A proline in a glutamate-rich loop marks this site on the anti-sigma F factor of Protochlamydia, beside helices bearing both hydrophobic and acidic side chains. A 92-residue minibinder lays its strands across this surface.

Target: MHKKTFSASLASLHGMLEFIQAYGQKKSIDTFVLNKIILAAEEALVNIIHYGYPEKNGTIEITCEEPGRKPGIRILIKDQGIPFNPVEKAPSGKDYNPEELKVGGYGIYIFVGIMDRVEYRRRDEGNILSLIKYL

Starting binder: MSEEEFKKLARSQAEEVAKRLGATLLAIIYLKMKNPNLSRAIAVLPKPNTNIEYYVIIDYLETPDGPILTIYIWERERDTLKQKLIEKIEIN

In silico complex, binder last:
């Protein structure tokens, strides 16, 4: 289990993705598959940062681990921002006009489409997003 | 057009765009649309050794006068999240 805390900002995004990439490389995940997982994580984190932190302060805790007894990766993204469930609502909507796409507007479709399981939970203290890819 | 036929068409179009732009087809996602005459896919095409990635939206719309295939190509800078629509291609 690998865990690290970051500032909830775009300036920290590269570091968040490097942390996930390092875990995946240590677990010998195929490079092409890992690039897809990193894309999914990036789309989720962009939406959390953009829509979950309007006051632009706070932290994001990222945990990388094996998903129980099956081979793979579980990425847990915990934050204390406002309630924001990226699984339920895309900023652009499903039937959006392709010529008027918002930042991160297609992100939900991308990370849900790449990952095998995506789960969201709100606790009194914050949001927990779980991204699971089996290998 | 069947779901499987659309998936083959969309992948072929995304691969063709990737080749033309010097990019890699990393992911393609097929959306379930409310409009039964519209099929939509979203492809993500990172350009190697750059911070550029392309988002390609592929719409196949069935009309009484025949199908319309429209391809929208968005360019995004990963470090800034600046994005713009750079191409719209309509094929009748």

All structures and binding outcomes here are computed rather than measured. Each variant makes replacements in the binder and is compared with the baseline, the best design so far.

## Position 46

Does P46->W reduce the binder's affinity for the target? No, predicted affinity stays about the same. This second-strand proline makes no steady contact, and tryptophan only grazes target N35, apparently burying little of its ring.

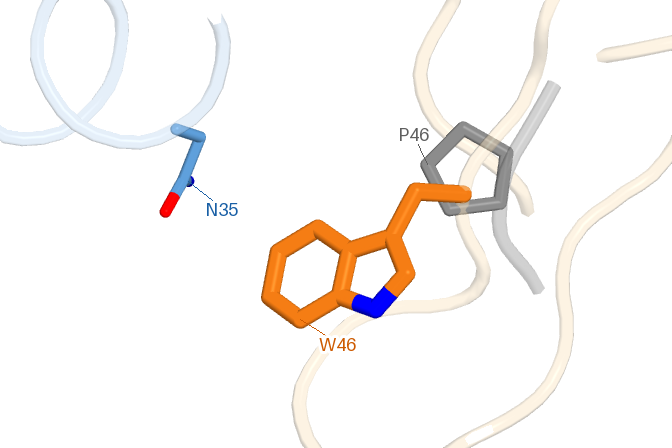
P46->W near target N35, with the old side chain gray, the new one orange and the target blue. These views use one predicted model apiece and draw its polar contacts as dashes; the text follows the consensus of the predictions, so the two can differ.

## Positions 26, 27 and 57

If the L26->R + A27->I + I57->Q variant were made, would it lose grip? Yes, its predicted grip would loosen greatly. First-strand position 26 trades packing on target F32, N35, K36 and L39 for a salt bridge to E42, while position 27 moves from target I114 to K36 and L39. Third-strand Q57 adds hydrogen bonds to target Y96 and Y106. These polar gains may not repay the disturbed packing.

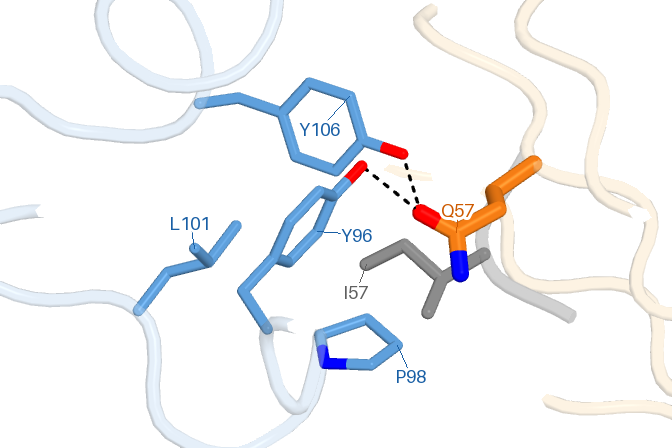
I57->Q among target Y96, P98, L101 and Y106.

## Position 34

What consequence does K34->E have for binding? Essentially none is predicted. The loop lysine brushes target D95 and the glutamate brushes target K94, probably too lightly for charge to matter.

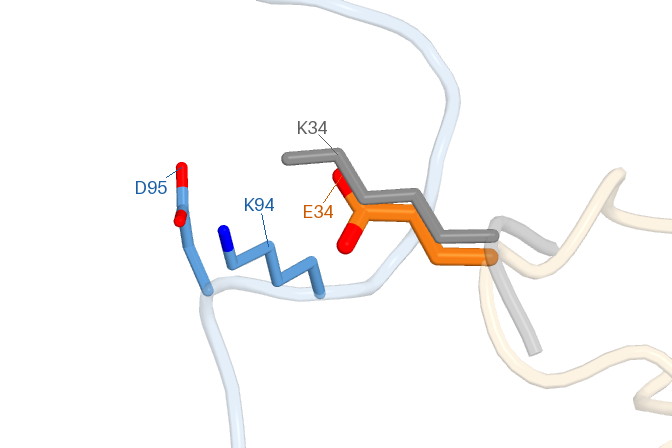
K34->E beside target K94 and D95.

## Positions 26, 59 and 83

Does L26->W + D59->L + Q83->Y improve complementarity? No, modelled binding worsens sharply. W26 hydrogen-bonds to target N35 but leaves L39, fifth-strand Y83 loses glutamine's hydrogen bond to the target L101 backbone, and position 59 stays marginal. The binder shifts, perhaps to accommodate the larger rings.

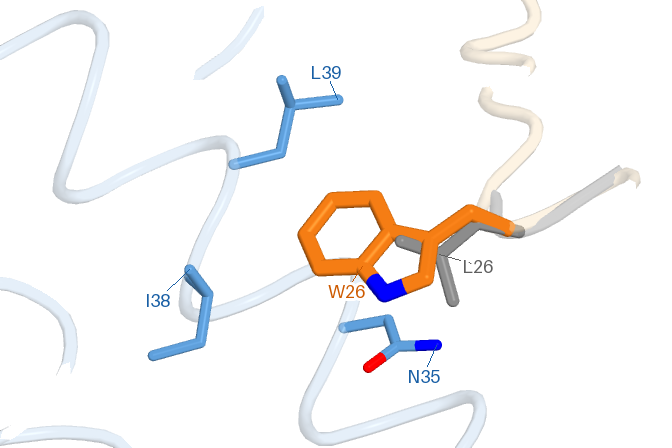
L26->W near target N35, I38 and L39, with the old binder laid onto the new pose.

## A ring at 85

Does L85->F reduce affinity? No, computed affinity holds roughly level. Both side chains rest against target E99 from the fifth strand, so the ring seems to add nothing useful.

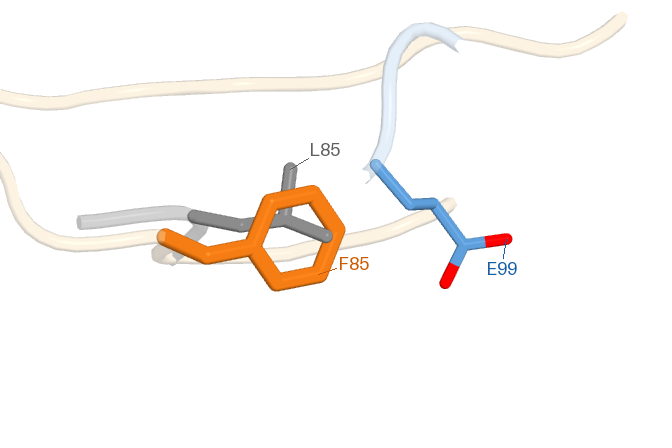
L85->F beside target E99.

## A charge at 85

Would the L85->K variant lose grip? No, its expected grip stays about the same. Packing against target E99 becomes a salt bridge, whose attraction may be offset by the cost of shedding water.

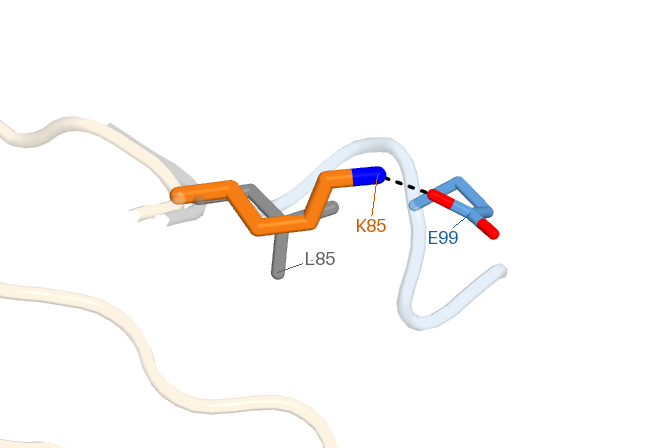
L85->K beside target E99.

## Positions 40, 72 and 88

What does R40->A + Y72->H + K88->L do to binding? Predicted binding becomes much weaker. R40 hydrogen-bonds to the target Y96 backbone, Y72 lies against target P98 and E99, and K88 pairs with that glutamate. None of the new residues keeps a steady contact, which probably loosens the hold on the target loop.

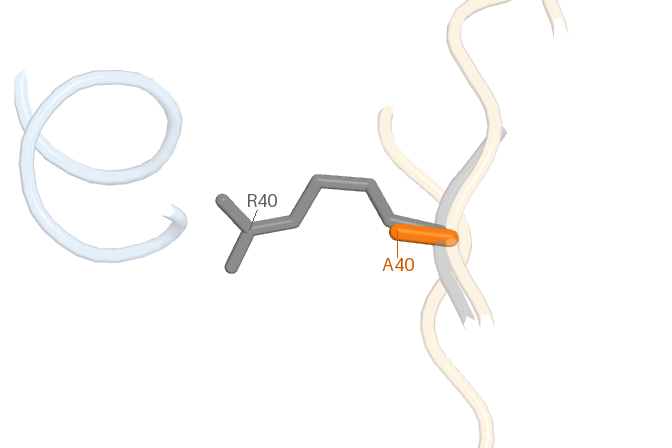
R40->A, with the old binder laid onto the new pose and no target residue close enough to draw.

## Positions 29, 40 and 72

Does I29->L + R40->E + Y72->R improve the fit? No, computed binding worsens greatly. First-strand L29 loses target Y109, and E40 loses the bond to target Y96. Although R72 gains a salt bridge to target E99, binder I57 and W74 lose contacts with target P98, suggesting a poorly seated loop.

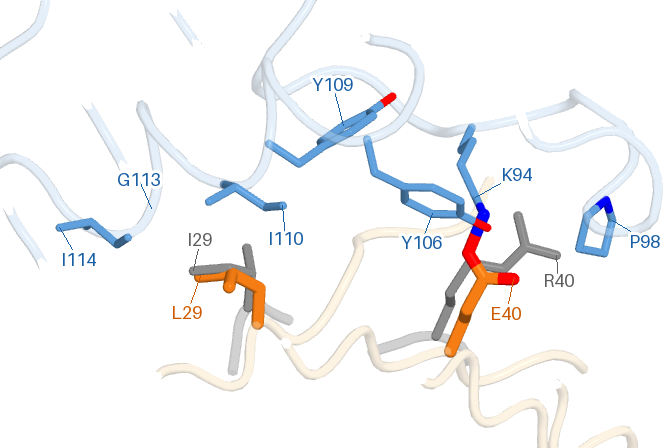
R40->E and I29->L with target residues including P98, Y106, Y109 and I110.

## Positions 33, 55 and 74

Does M33->L + Y55->F + W74->Y reduce affinity? Yes, predicted affinity falls. Loop residue L33 mostly withdraws from target K94, and third-strand F55 lacks the hydroxyl that bonds to target E43. Fourth-strand Y74 adds hydrogen bonds to the target backbone at E99 and L101. The missing hydroxyl is a plausible cause, but is not tested alone.

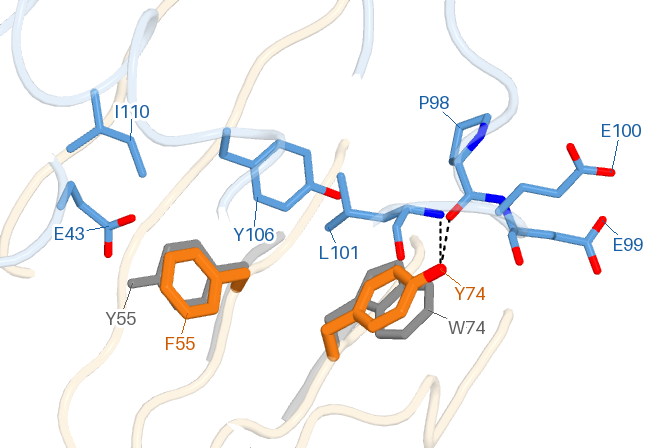
W74->Y and Y55->F with target residues including E43, P98, E99 and L101.

## Position 44

If the V44->F variant were made, would it lose grip? Yes, its modelled grip would loosen greatly. The second-strand valine fits against target L39 and I110, whereas phenylalanine keeps only L39. Both are hydrophobic, so excess bulk is the likely problem.

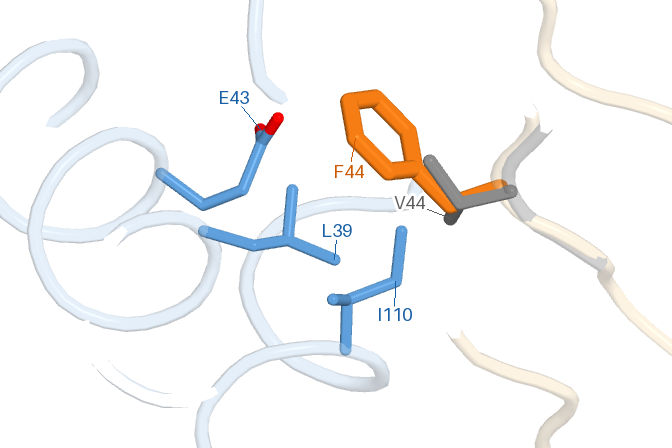
V44->F among target L39, E43 and I110.

## A hydroxyl at 26

What consequence does L26->T have for binding? Predicted binding is about unchanged. Threonine gives up target F32 but retains N35, K36 and L39, suggesting that a compact side chain is enough here.

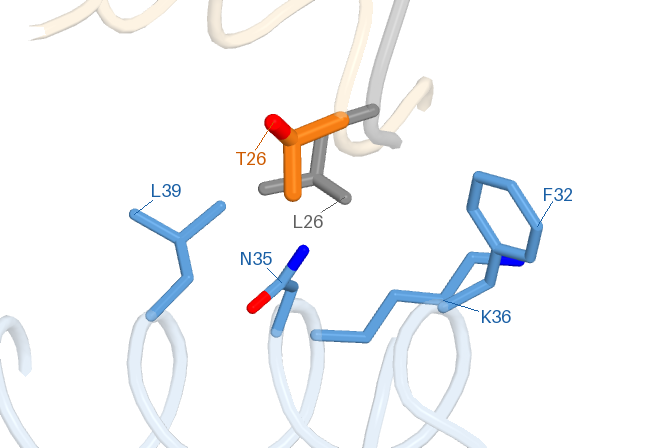
L26->T beside target F32, N35, K36 and L39.

## Position 40

Does R40->K improve complementarity? No, computed binding stays much the same. This second-strand position exchanges its contacts with target Y96 and P98 for a salt bridge to D95. Keeping the positive charge may let one attachment substitute for another.

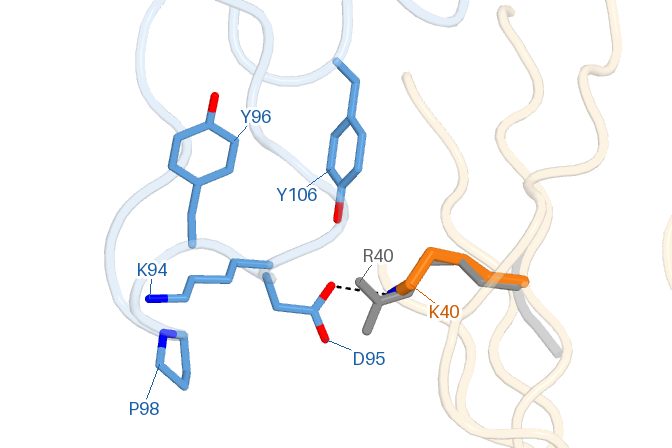
R40->K near target K94, D95, Y96, P98 and Y106.

## Positions 29, 34 and 76

Does I29->L + K34->E + R76->M reduce affinity? Yes, predicted affinity drops steeply. L29 again loses target Y109, E34 settles against target K94, and fourth-strand M76 cannot keep arginine's salt bridge to target E43. Since K34->E is neutral alone, suspicion falls on the other two replacements.

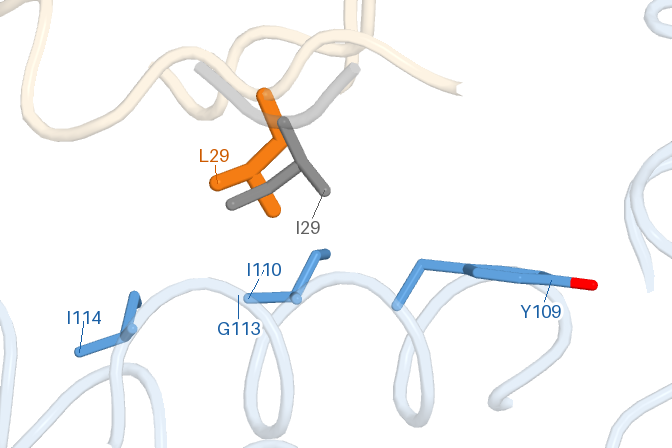
I29->L among target Y109, I110, G113 and I114.

## Positions 32, 34 and 46

Would the K32->P + K34->E + P46->W variant lose grip? No, its predicted grip would tighten, and it becomes the baseline. Positions with little previous contact now engage: P32 with target Y109, E34 with target G93, and W46 with target N35. The latter two replacements are neutral alone, so the gain may come from proline stiffening the binder loop, or from the combination.

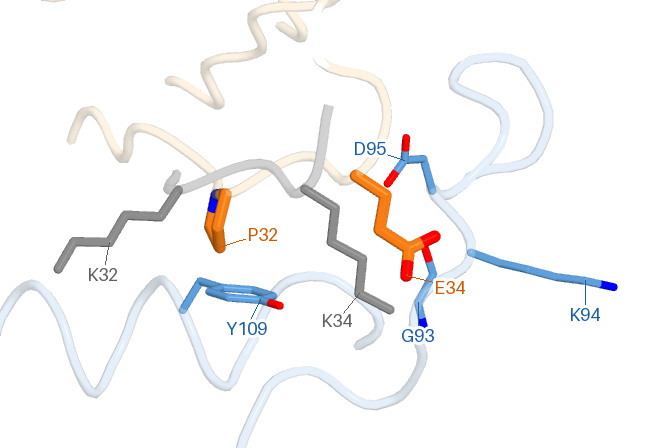
K34->E and K32->P near target G93, K94, D95 and Y109.

## Positions 44, 55 and 79

What does V44->L + Y55->N + D79->Q do to binding? Modelled binding becomes far weaker. L44 keeps valine's partners, and loop residue Q79 gains a hydrogen bond to target H14. N55, however, loses tyrosine's bond to target E43 and its packing on E43, L101 and I110. That loss is a likely cause, though crowding by leucine could contribute.

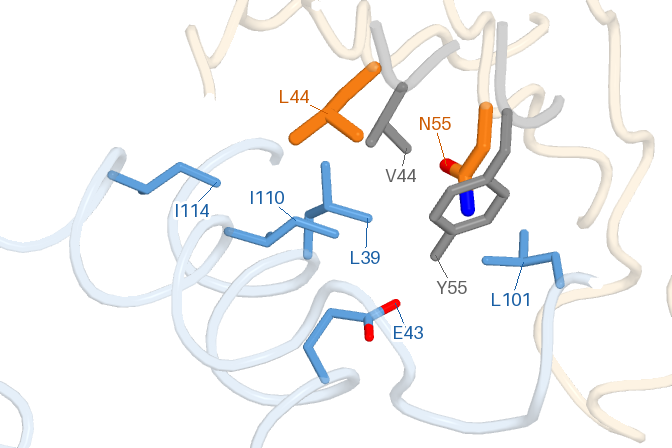
V44->L and Y55->N among target L39, E43, L101, I110 and I114.

## Position 81

Does L81->G improve the fit? No, predicted binding worsens. The fifth-strand leucine covers hydrophobic target L10 and V46, while glycine only skims V103. Removing the side chain probably uncovers this patch and may also make the strand floppier.

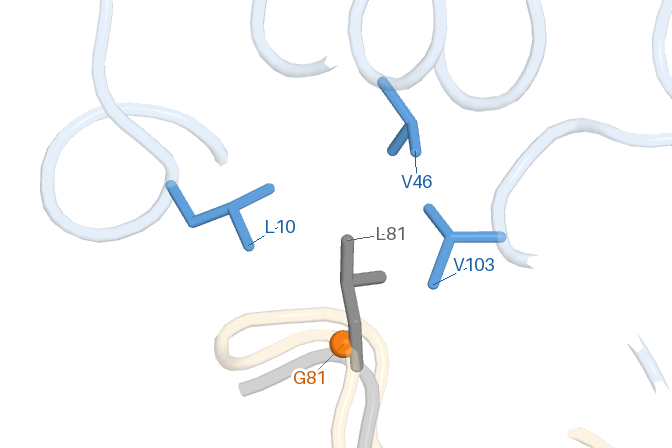
L81->G near target L10, V46 and V103.

## An isomer at 26

Does L26->I reduce affinity? No, it raises predicted affinity, and this variant becomes the baseline. Isoleucine releases target F32 but keeps N35 and L39. Binder W46 now reaches target I38 and L39, and binder I29 regains target G113, so branching nearer the backbone may help neighbours settle.

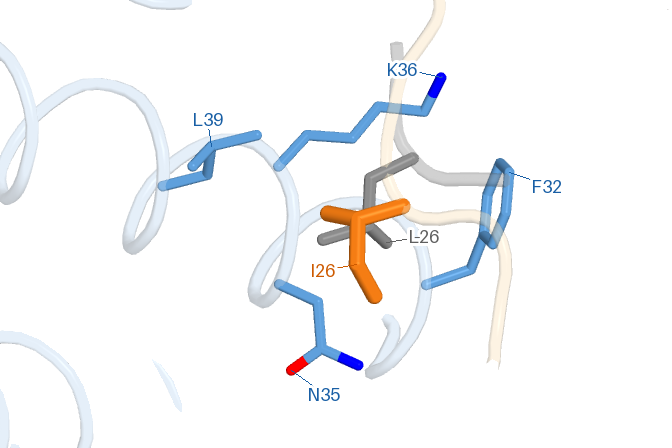
L26->I beside target F32, N35, K36 and L39.

## Position 29

If the I29->T variant were made, would it lose grip? Yes, its expected grip would loosen greatly. Threonine keeps target Y109 and I110 but loses G113. That alone explains little, since an earlier improved variant also loses this contact. More likely, a smaller, polar side chain suits this hydrophobic helix face poorly.

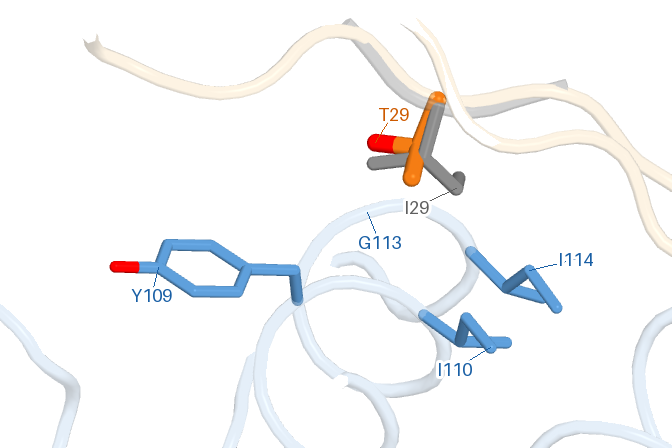
I29->T among target Y109, I110, G113 and I114.

## What the predictions favor

The best design carries L26->I + K32->P + K34->E + P46->W. It is predicted to bind far better than the start, with a confidently modelled interface.

Final binder: MSEEEFKKLARSQAEEVAKRLGATLIAIIYLPMENPNLSRAIAVLWKPNTNIEYYVIIDYLETPDGPILTIYIWERERDTLKQKLIEKIEIN

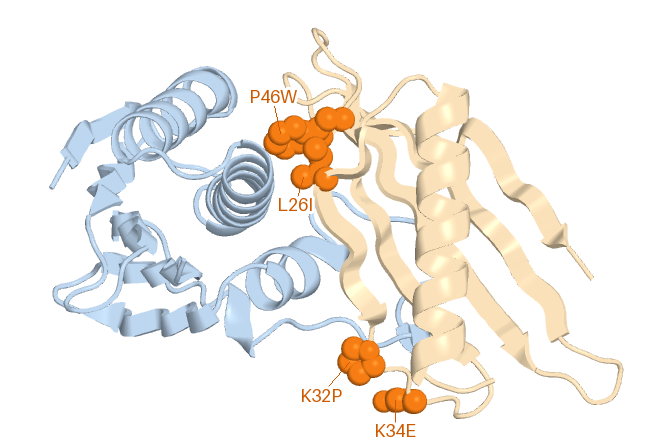
The final complex, with the target pale blue, the binder pale orange and side chains that differ from the start as orange spheres.

Against the target helices, the predictions favor hydrophobic side chains of well-matched size. Single replacements support binder I29, V44 and L81 most directly. Isoleucine at binder position 26 helps in a design already carrying P32, E34 and W46, which succeed as a group.

Combined replacements suggest, less certainly, keeping binder Y55 and R76 opposite the target's acidic E42 and E43. They also favor holding the target loop around P98 and E99 with aromatic binder Y72 and W74, flanked by positive charges at 40 and 88. Binder position 85 is permissive.

The changes to avoid are a small polar residue at binder position 29, a bulky ring at 44 and glycine at 81. New hydrogen bonds and salt bridges appear in several variants with weaker predicted binding, so they are a poor reason to sacrifice existing packing.